# Maturing a Minibinder Against Gluconolaconase, One Mutation at a Time

The target is gluconolaconase from Hyphomicrobiales; the sequence shown may be a single domain of it.

Target sequence: MTIVRDDGRRIETGEALRTPGPGIAQTASGRVFVVDYGGTGIHEVFDDGRTSLFVDGLSSPVGLTVSPSGDLFSADWGNGAVYRIRLA

Starting binder sequence: SPNYEIIAKHPFGMTPEEWEELREALIEEGDIEKVLDIIIKRLKKQGISFDEFISDEDEVDALRAILANIGISEEEFEEALEYIRRKLN

All structures and binding outcomes below were computed by models, not measured at the bench, and should not be taken as experimental findings.

## Step 1: asparagine 69 to serine

Grafting asparagine 69 to serine onto the starting binder, the first running best, was predicted to improve its grip on the target. Position 69 lies on the binder's helix 4. Asn69 had packed against the target's Val62, Gly63 and Trp77, and its side chain hydrogen-bonded to the backbone of Gly63. Ser69 kept that bond, added one to Trp77, and still packed on Val62 and Trp77. The binder's Ala68 also came to rest on Gly63. A small polar side chain probably suits this mixed polar and nonpolar spot. The mutation was carried forward.

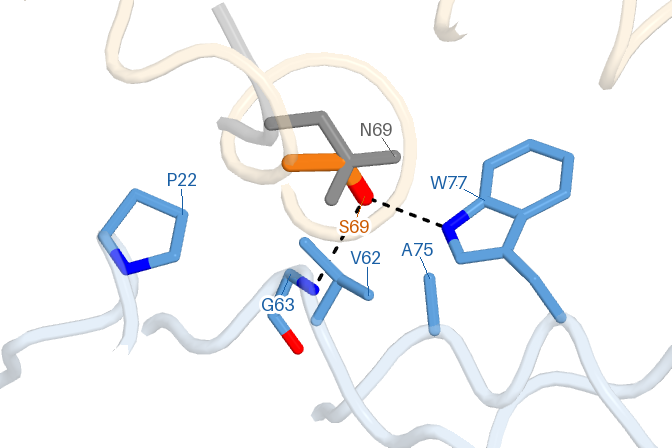
Asparagine 69 to serine, with the old side chain in gray, the new one in orange and target residues Pro22, Val62, Gly63, Ala75 and Trp77 in blue. Here and below, any dashes link polar atoms that lie close in one sampled model; the discussion ignores those that don't recur across predictions.

## Step 2: glutamate 5 to tryptophan

Introducing glutamate 5 to tryptophan gave a predicted decline in binding, so the running best stayed. Position 5 is on the binder's strand 1, near the target's Arg84 and Arg86. In the pose used for this comparison, Glu5 only grazed the two arginines. Trp5 packed on both, and its backbone bonded to that of Arg84. More contact did not mean a better prediction; a likely reason is that tryptophan gives up the negative charge that suits the arginines.

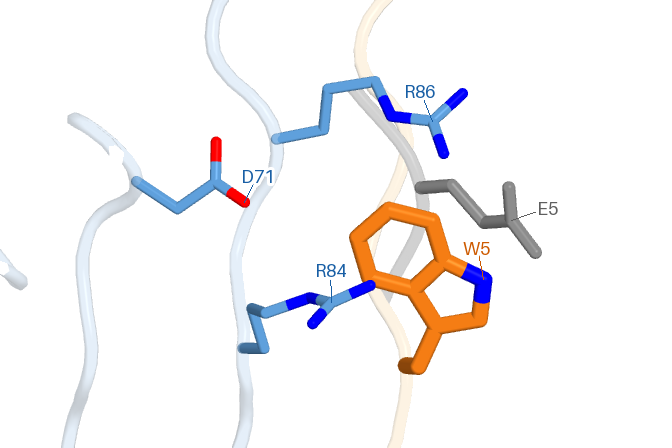
Glutamate 5 to tryptophan, with the old binder laid onto the new pose beside target residues Asp71, Arg84 and Arg86.

## Step 3: alanine 65 to valine

In summary, alanine 65 to valine moved predicted binding to the target downward, and it was not kept. Ala65, on the binder's helix 4, had packed on the target's Phe73 and Ser74. Val65 kept both and also touched Gly63, Leu64, Thr65 and Val82, while the binder's Ala68 lost its contact with Gly63. The larger side chain may be crowding a place that suits a small one, despite the longer list of neighbors.

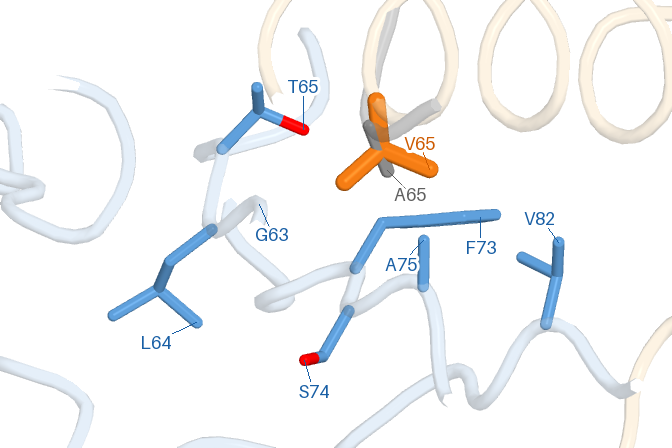
Alanine 65 to valine, shown with target residues Gly63, Leu64, Thr65, Phe73, Ser74, Ala75 and Val82.

## Step 4: alanine 8 to valine

The binder carrying alanine 8 to valine was predicted to associate more favorably with the target than the running best did, and it took over that place. Ala8, on strand 1, had made only slight contact with the target's Val82. Val8 packed on Tyr83. Nearby, the binder's Ile7 gained packing on Arg86 and Lys9 gained packing on Val82, although Ala68 lost Gly63. Valine's larger nonpolar side chain probably offers Tyr83 a better partner than alanine's single methyl group.

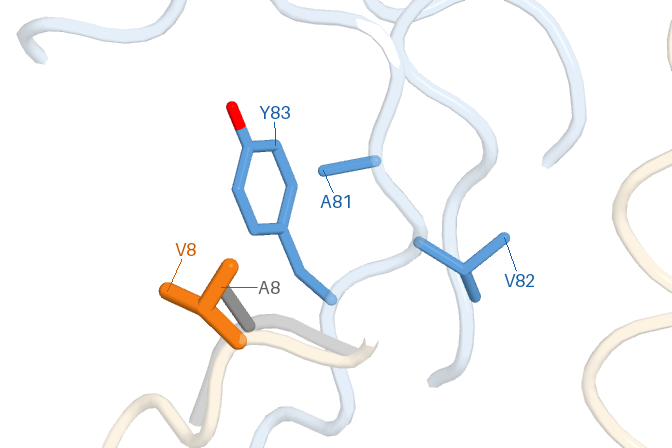
Alanine 8 to valine, shown with target residues Ala81, Val82 and Tyr83.

## Step 5: tryptophan 19 to methionine

Grafting tryptophan 19 to methionine onto the running best was predicted to leave its grip on the target about unchanged, and the mutation was not adopted. Trp19, on the binder's helix 1, had packed on the target's Trp77, Gly80 and Ala81. Met19 kept Trp77 and Gly80 but lost Ala81. Both side chains are large and nonpolar, which may be why the exchange cost so little.

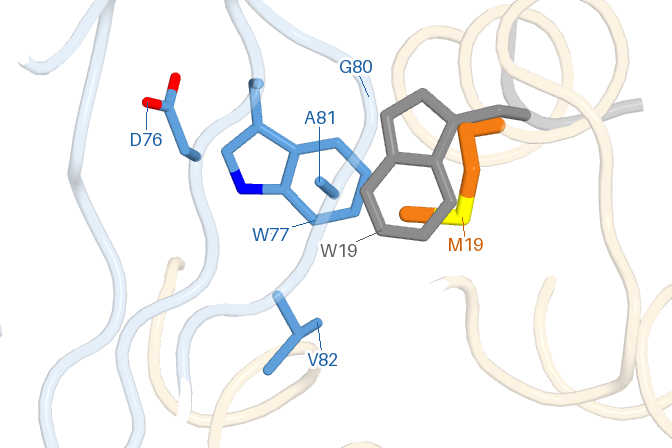
Tryptophan 19 to methionine, shown with target residues Asp76, Trp77, Gly80, Ala81 and Val82.

## Step 6: proline 16 to glutamate

Introducing proline 16 to glutamate gave a predicted decline in binding, and the running best stood. Position 16 is on helix 1, and neither side chain had a steady contact with the target. The one recorded change was elsewhere: the binder's Ile7 no longer packed on the target's Arg86. The contacts do not explain how a residue away from the interface had this effect.

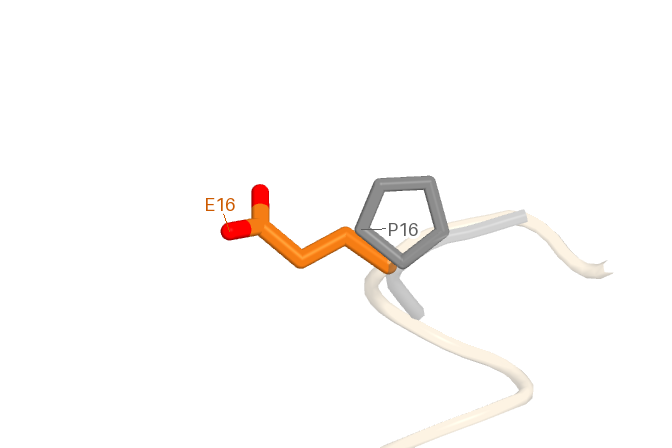
Proline 16 to glutamate, with no target residue close enough to be drawn.

## Step 7: tryptophan 19 to phenylalanine

In summary, tryptophan 19 to phenylalanine moved predicted binding in neither direction, and the running best was retained. Phe19 kept the contacts of Trp19 with the target's Trp77, Gly80 and Ala81, and added Val82. As with methionine, one sizable nonpolar side chain replaced another, and the model appeared indifferent to which was present.

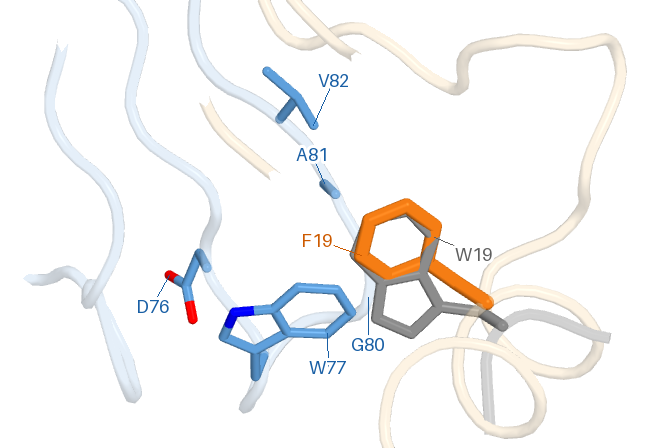
Tryptophan 19 to phenylalanine, shown with target residues Asp76, Trp77, Gly80, Ala81 and Val82.

## Step 8: glutamate 5 to glutamine

The binder carrying glutamate 5 to glutamine was predicted to associate less favorably with the target than the running best, and was set aside. Here Glu5 had packed on the target's Arg86 and formed a salt bridge with it, alongside a bond between the two backbones. Gln5 kept only the backbone bond. Glutamine is close to glutamate in size but uncharged, so the lost charge is the likeliest reason.

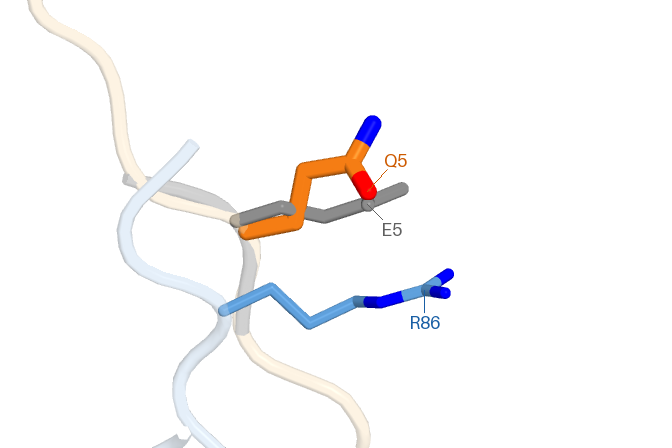
Glutamate 5 to glutamine, shown with target residue Arg86.

## Step 9: isoleucine 7 to leucine

Grafting isoleucine 7 to leucine onto the running best was predicted to loosen its grip on the target by a large margin, and it was rejected. On strand 1, Ile7 had packed on the target's Arg84 and Arg86, its backbone bonded to that of Arg84. Leu7 packed on Phe73 and Val82, with its backbone bonded to Val82 instead. The binder's Asn3 likewise switched its backbone partner from Ala88 to Arg86, and Glu5 lost its backbone bond to Arg86. The whole strand had changed partners, which probably accounts for the drop; why leucine prompted it is unclear.

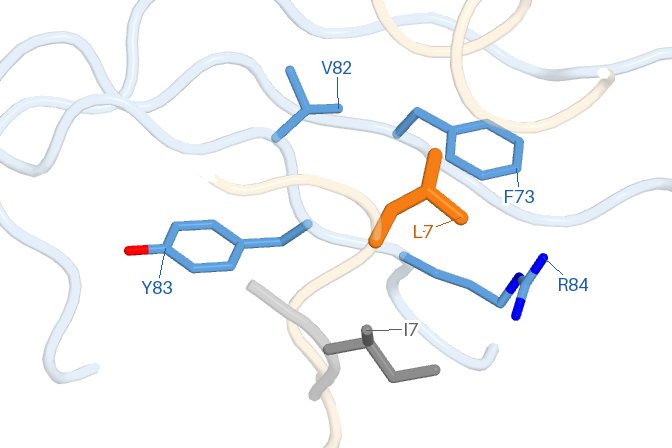
Isoleucine 7 to leucine, with the old binder laid onto the new pose beside target residues Phe73, Val82, Tyr83 and Arg84.

## Step 10: glutamate 5 to tyrosine

Introducing glutamate 5 to tyrosine gave a predicted decline in binding, leaving the running best in place. Glu5's salt bridge and backbone bond with the target's Arg86 both vanished, and Tyr5 made only glancing contact with Arg84, Ile85 and Arg86. The binder's Ile7 also stopped packing on Arg86. Like tryptophan and glutamine, tyrosine lacks the negative charge that probably favors glutamate here.

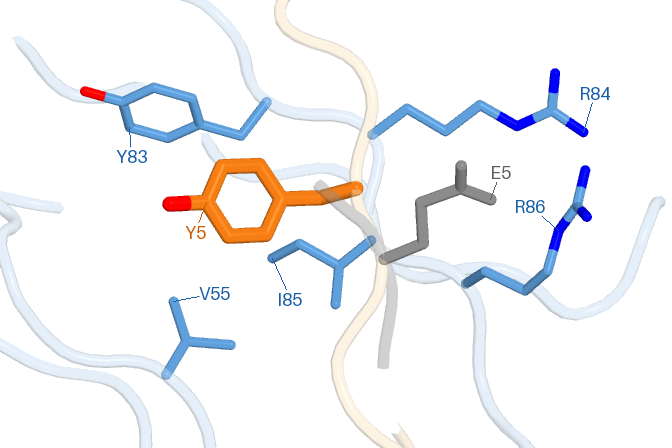
Glutamate 5 to tyrosine, shown with target residues Val55, Tyr83, Arg84, Ile85 and Arg86.

## Step 11: alanine 65 to isoleucine

In summary, alanine 65 to isoleucine moved predicted binding sharply downward, and it was discarded. Ile65 kept alanine's contacts with the target's Phe73 and Ser74 and added Val82. Meanwhile, on strand 1, the binder's Glu5 changed its backbone partner from Arg86 to Arg84, and Asn3 lost its backbone bond to Ala88. Isoleucine is larger still than valine, so excess size on this part of helix 4 is a plausible cause.

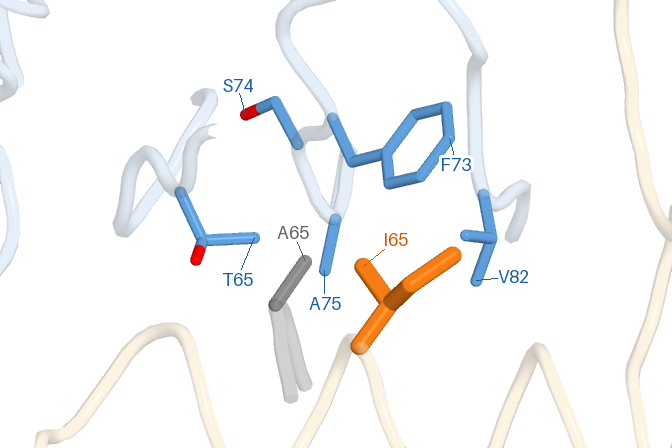
Alanine 65 to isoleucine, shown with target residues Thr65, Phe73, Ser74, Ala75 and Val82.

## Step 12: alanine 68 to arginine

The binder carrying alanine 68 to arginine was predicted to associate less favorably with the target than the running best, which remained unchanged. Ala68, on helix 4, had only skimmed the target's Gly63, Leu64 and Thr65. Arg68 packed on Pro22, Gly63 and Thr65, and its side chain hydrogen-bonded to the backbone of Pro22. These added contacts do not explain the decline.

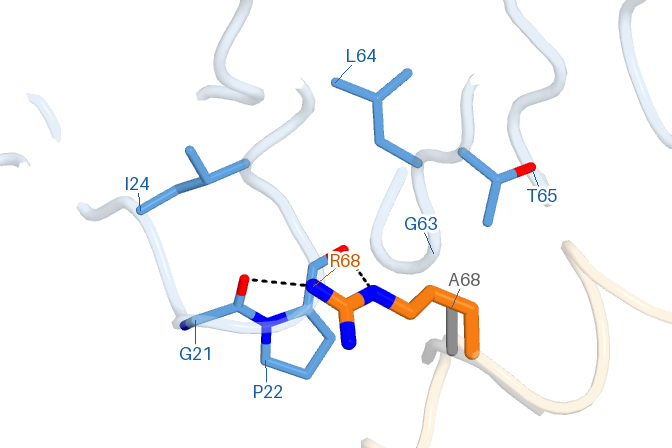
Alanine 68 to arginine, shown with target residues Gly21, Pro22, Ile24, Gly63, Leu64 and Thr65.

## Step 13: aspartate 61 to tyrosine

Grafting aspartate 61 to tyrosine onto the running best was predicted to improve its grip on the target, and the mutation was carried forward. Asp61, on helix 4, had packed on the target's Ser67 and Phe73. Tyr61 kept both and added Val66 and Pro68. The binder's Glu57 also gained packing on Ser67 and hydrogen bonds to Ser69. In exchange, Glu5 lost its salt bridge with Arg86, and Ile7 its packing on Arg84. A broad aromatic side chain probably suits this largely nonpolar patch better than a short charged one.

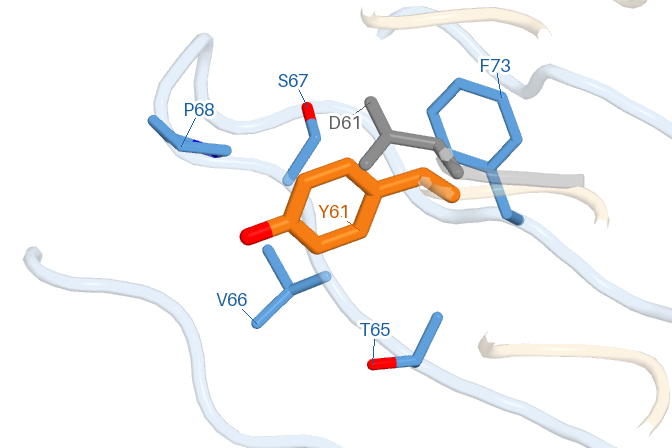
Aspartate 61 to tyrosine, shown with target residues Thr65, Val66, Ser67, Pro68 and Phe73.

## Step 14: serine 69 to lysine

Introducing serine 69 to lysine gave a large predicted decline in binding, and serine was kept. Lys69 still packed on the target's Val62 and Trp77, but both of serine's hydrogen bonds, to the backbone of Gly63 and to Trp77, were gone. A long, charged side chain is probably a poor replacement for a small polar one here.

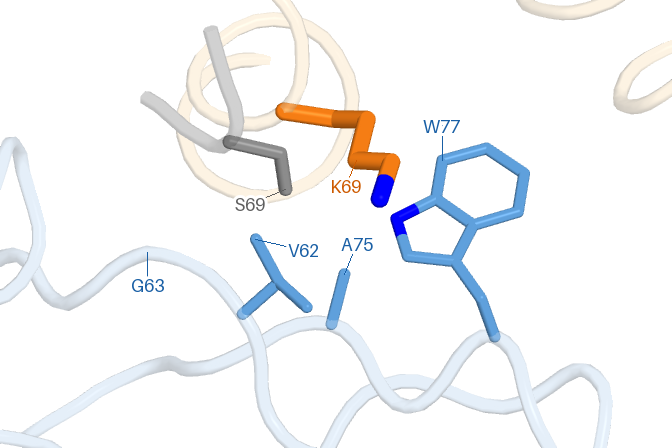
Serine 69 to lysine, shown with target residues Val62, Gly63, Ala75 and Trp77.

## Step 15: tyrosine 4 to lysine

In summary, tyrosine 4 to lysine moved predicted binding downward, and the running best held. Tyr4, on strand 1, had packed on the target's Phe54, Val55 and Ile85; Lys4 kept only Phe54. The binder's Asn3 lost its backbone bond to Ala88, and Glu5, rather than Ile7, now packed on Arg86. A charged lysine is likely a weaker match than an aromatic ring for these nonpolar neighbors.

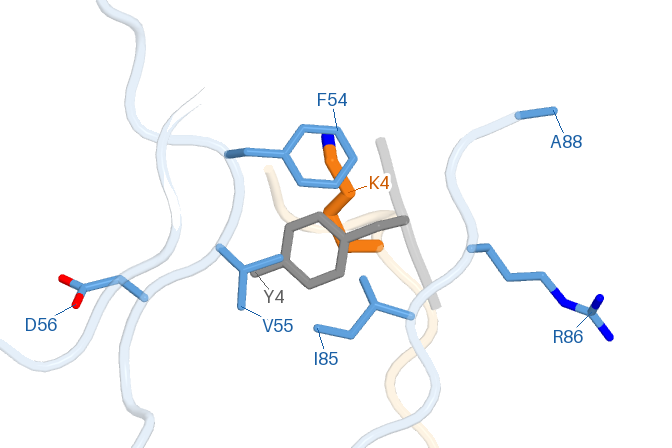
Tyrosine 4 to lysine, shown with target residues Phe54, Val55, Asp56, Ile85, Arg86 and Ala88.

## Step 16: tyrosine 61 to isoleucine

The binder carrying tyrosine 61 to isoleucine was predicted to associate far less favorably with the target than the running best, so tyrosine stayed. Ile61 held on to Phe73 but lost the target's Val66, Ser67 and Pro68. The modelled pose also shifted, with the binder's Asn3 changing its backbone partner from Ala88 to Arg86. Isoleucine is nonpolar but smaller and not aromatic, which may explain the lost coverage, though the shift makes the cause less certain.

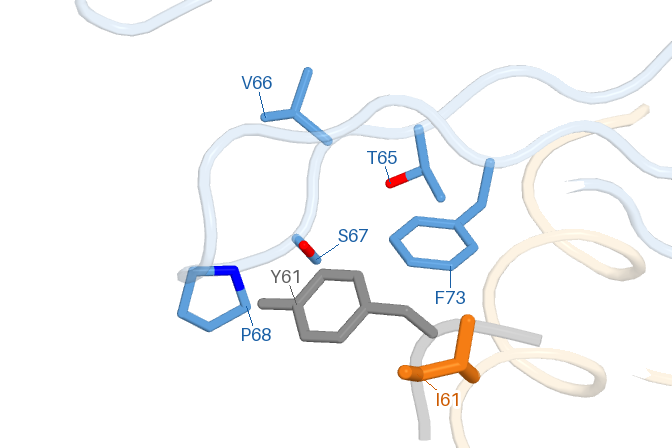
Tyrosine 61 to isoleucine, shown with target residues Thr65, Val66, Ser67, Pro68 and Phe73.

## Step 17: serine 69 to asparagine

Grafting serine 69 to asparagine onto the running best, which restored the starting residue, was predicted to loosen its grip on the target by a large margin. It was not kept. Asn69 retained serine's packing on the target's Val62 and Trp77 and both hydrogen bonds. The only recorded loss was the binder's Ile27 packing on Trp77. That seems too little to explain so large a drop, though asparagine's greater size may contribute.

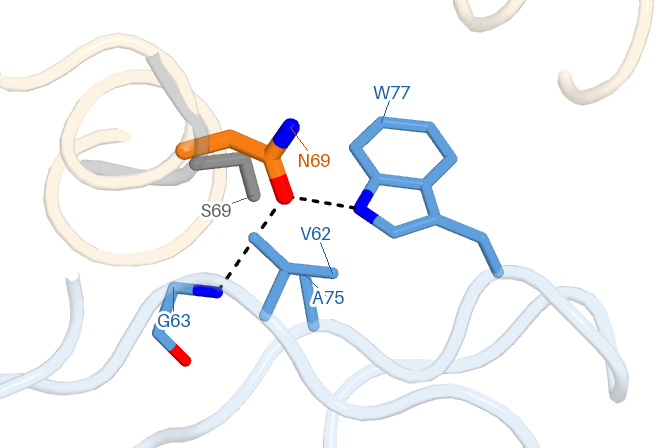
Serine 69 to asparagine, shown with target residues Val62, Gly63, Ala75 and Trp77.

## Step 18: arginine 64 to glutamate

Introducing arginine 64 to glutamate gave essentially no shift in predicted binding, and the running best was left alone. Position 64, on helix 4, kept its packing on the target's Thr65, and Glu64 added a hydrogen bond to it. Against that, the binder's Tyr61 lost Val66, and its Glu57 sat close to the target's Asp71, which carries the same charge. These small gains and losses may have offset one another.

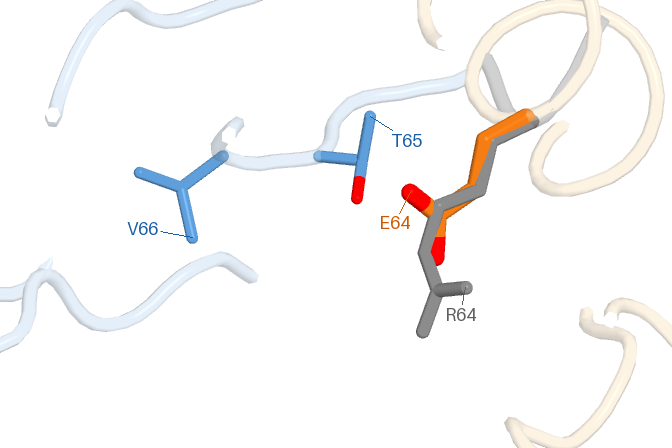
Arginine 64 to glutamate, shown with target residues Thr65 and Val66.

## Step 19: arginine 23 to tyrosine

In summary, arginine 23 to tyrosine moved predicted binding in neither direction, and it was not adopted. Arg23, on helix 1, had packed on the target's Trp77, and Tyr23 did the same. Both are large side chains able to lie against tryptophan, which may be why the model did not separate them.

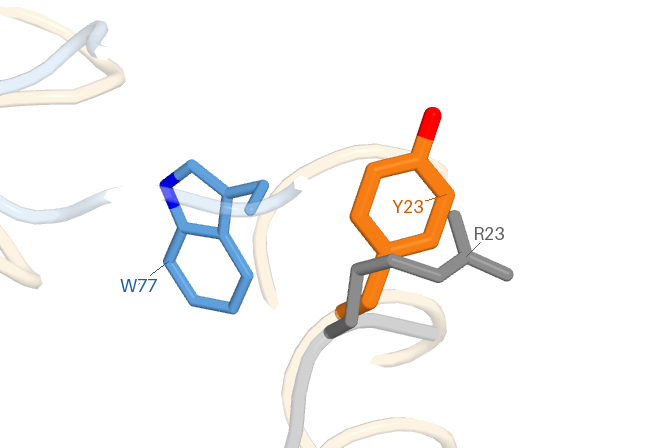
Arginine 23 to tyrosine, shown with target residue Trp77.

## The overall best design

The overall best was the binder from step 13, which carried asparagine 69 to serine, alanine 8 to valine and aspartate 61 to tyrosine. It was predicted to bind far better than the starting design.

Final binder sequence: SPNYEIIVKHPFGMTPEEWEELREALIEEGDIEKVLDIIIKRLKKQGISFDEFISDEDEVYALRAILASIGISEEEFEEALEYIRRKLN

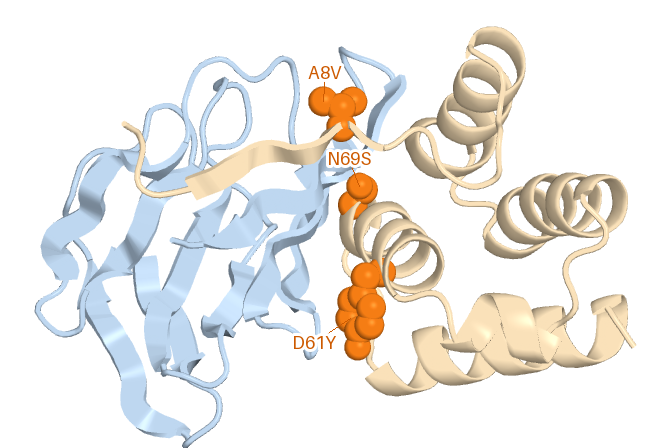
The whole final complex, with the target in pale blue, the binder in pale orange and the side chains that differ from the start as orange spheres.

## What this target wants from a binder

The predictions favor a binder strand whose backbone pairs with the target's Val82, Arg84, Arg86 and Ala88. Along it, position 4 favored an aromatic side chain over lysine, position 7 isoleucine over leucine, and position 8 valine over alanine. Position 5 favored glutamate over three uncharged replacements, probably because of the nearby arginines, although its salt bridge was absent from the best design.

On helix 4, position 61 favored a broad aromatic side chain over the target's Val66, Ser67, Pro68 and Phe73. Position 69 favored small, polar serine over asparagine and lysine, and position 65 favored alanine over bulkier valine and isoleucine. Arginine at position 68 was disfavored, for reasons the contacts leave open.

Helix 1 covers the target's Trp77 and looked more forgiving: position 19 accepted three large nonpolar side chains, and position 23 accepted arginine or tyrosine. Proline 16 was best left alone, though it touches nothing on the target.

The predictions advise against adding bulk just to gain contacts, and against mutations that make the strand change partners. Several declines came with longer contact lists, so the number of neighbors alone is a poor guide.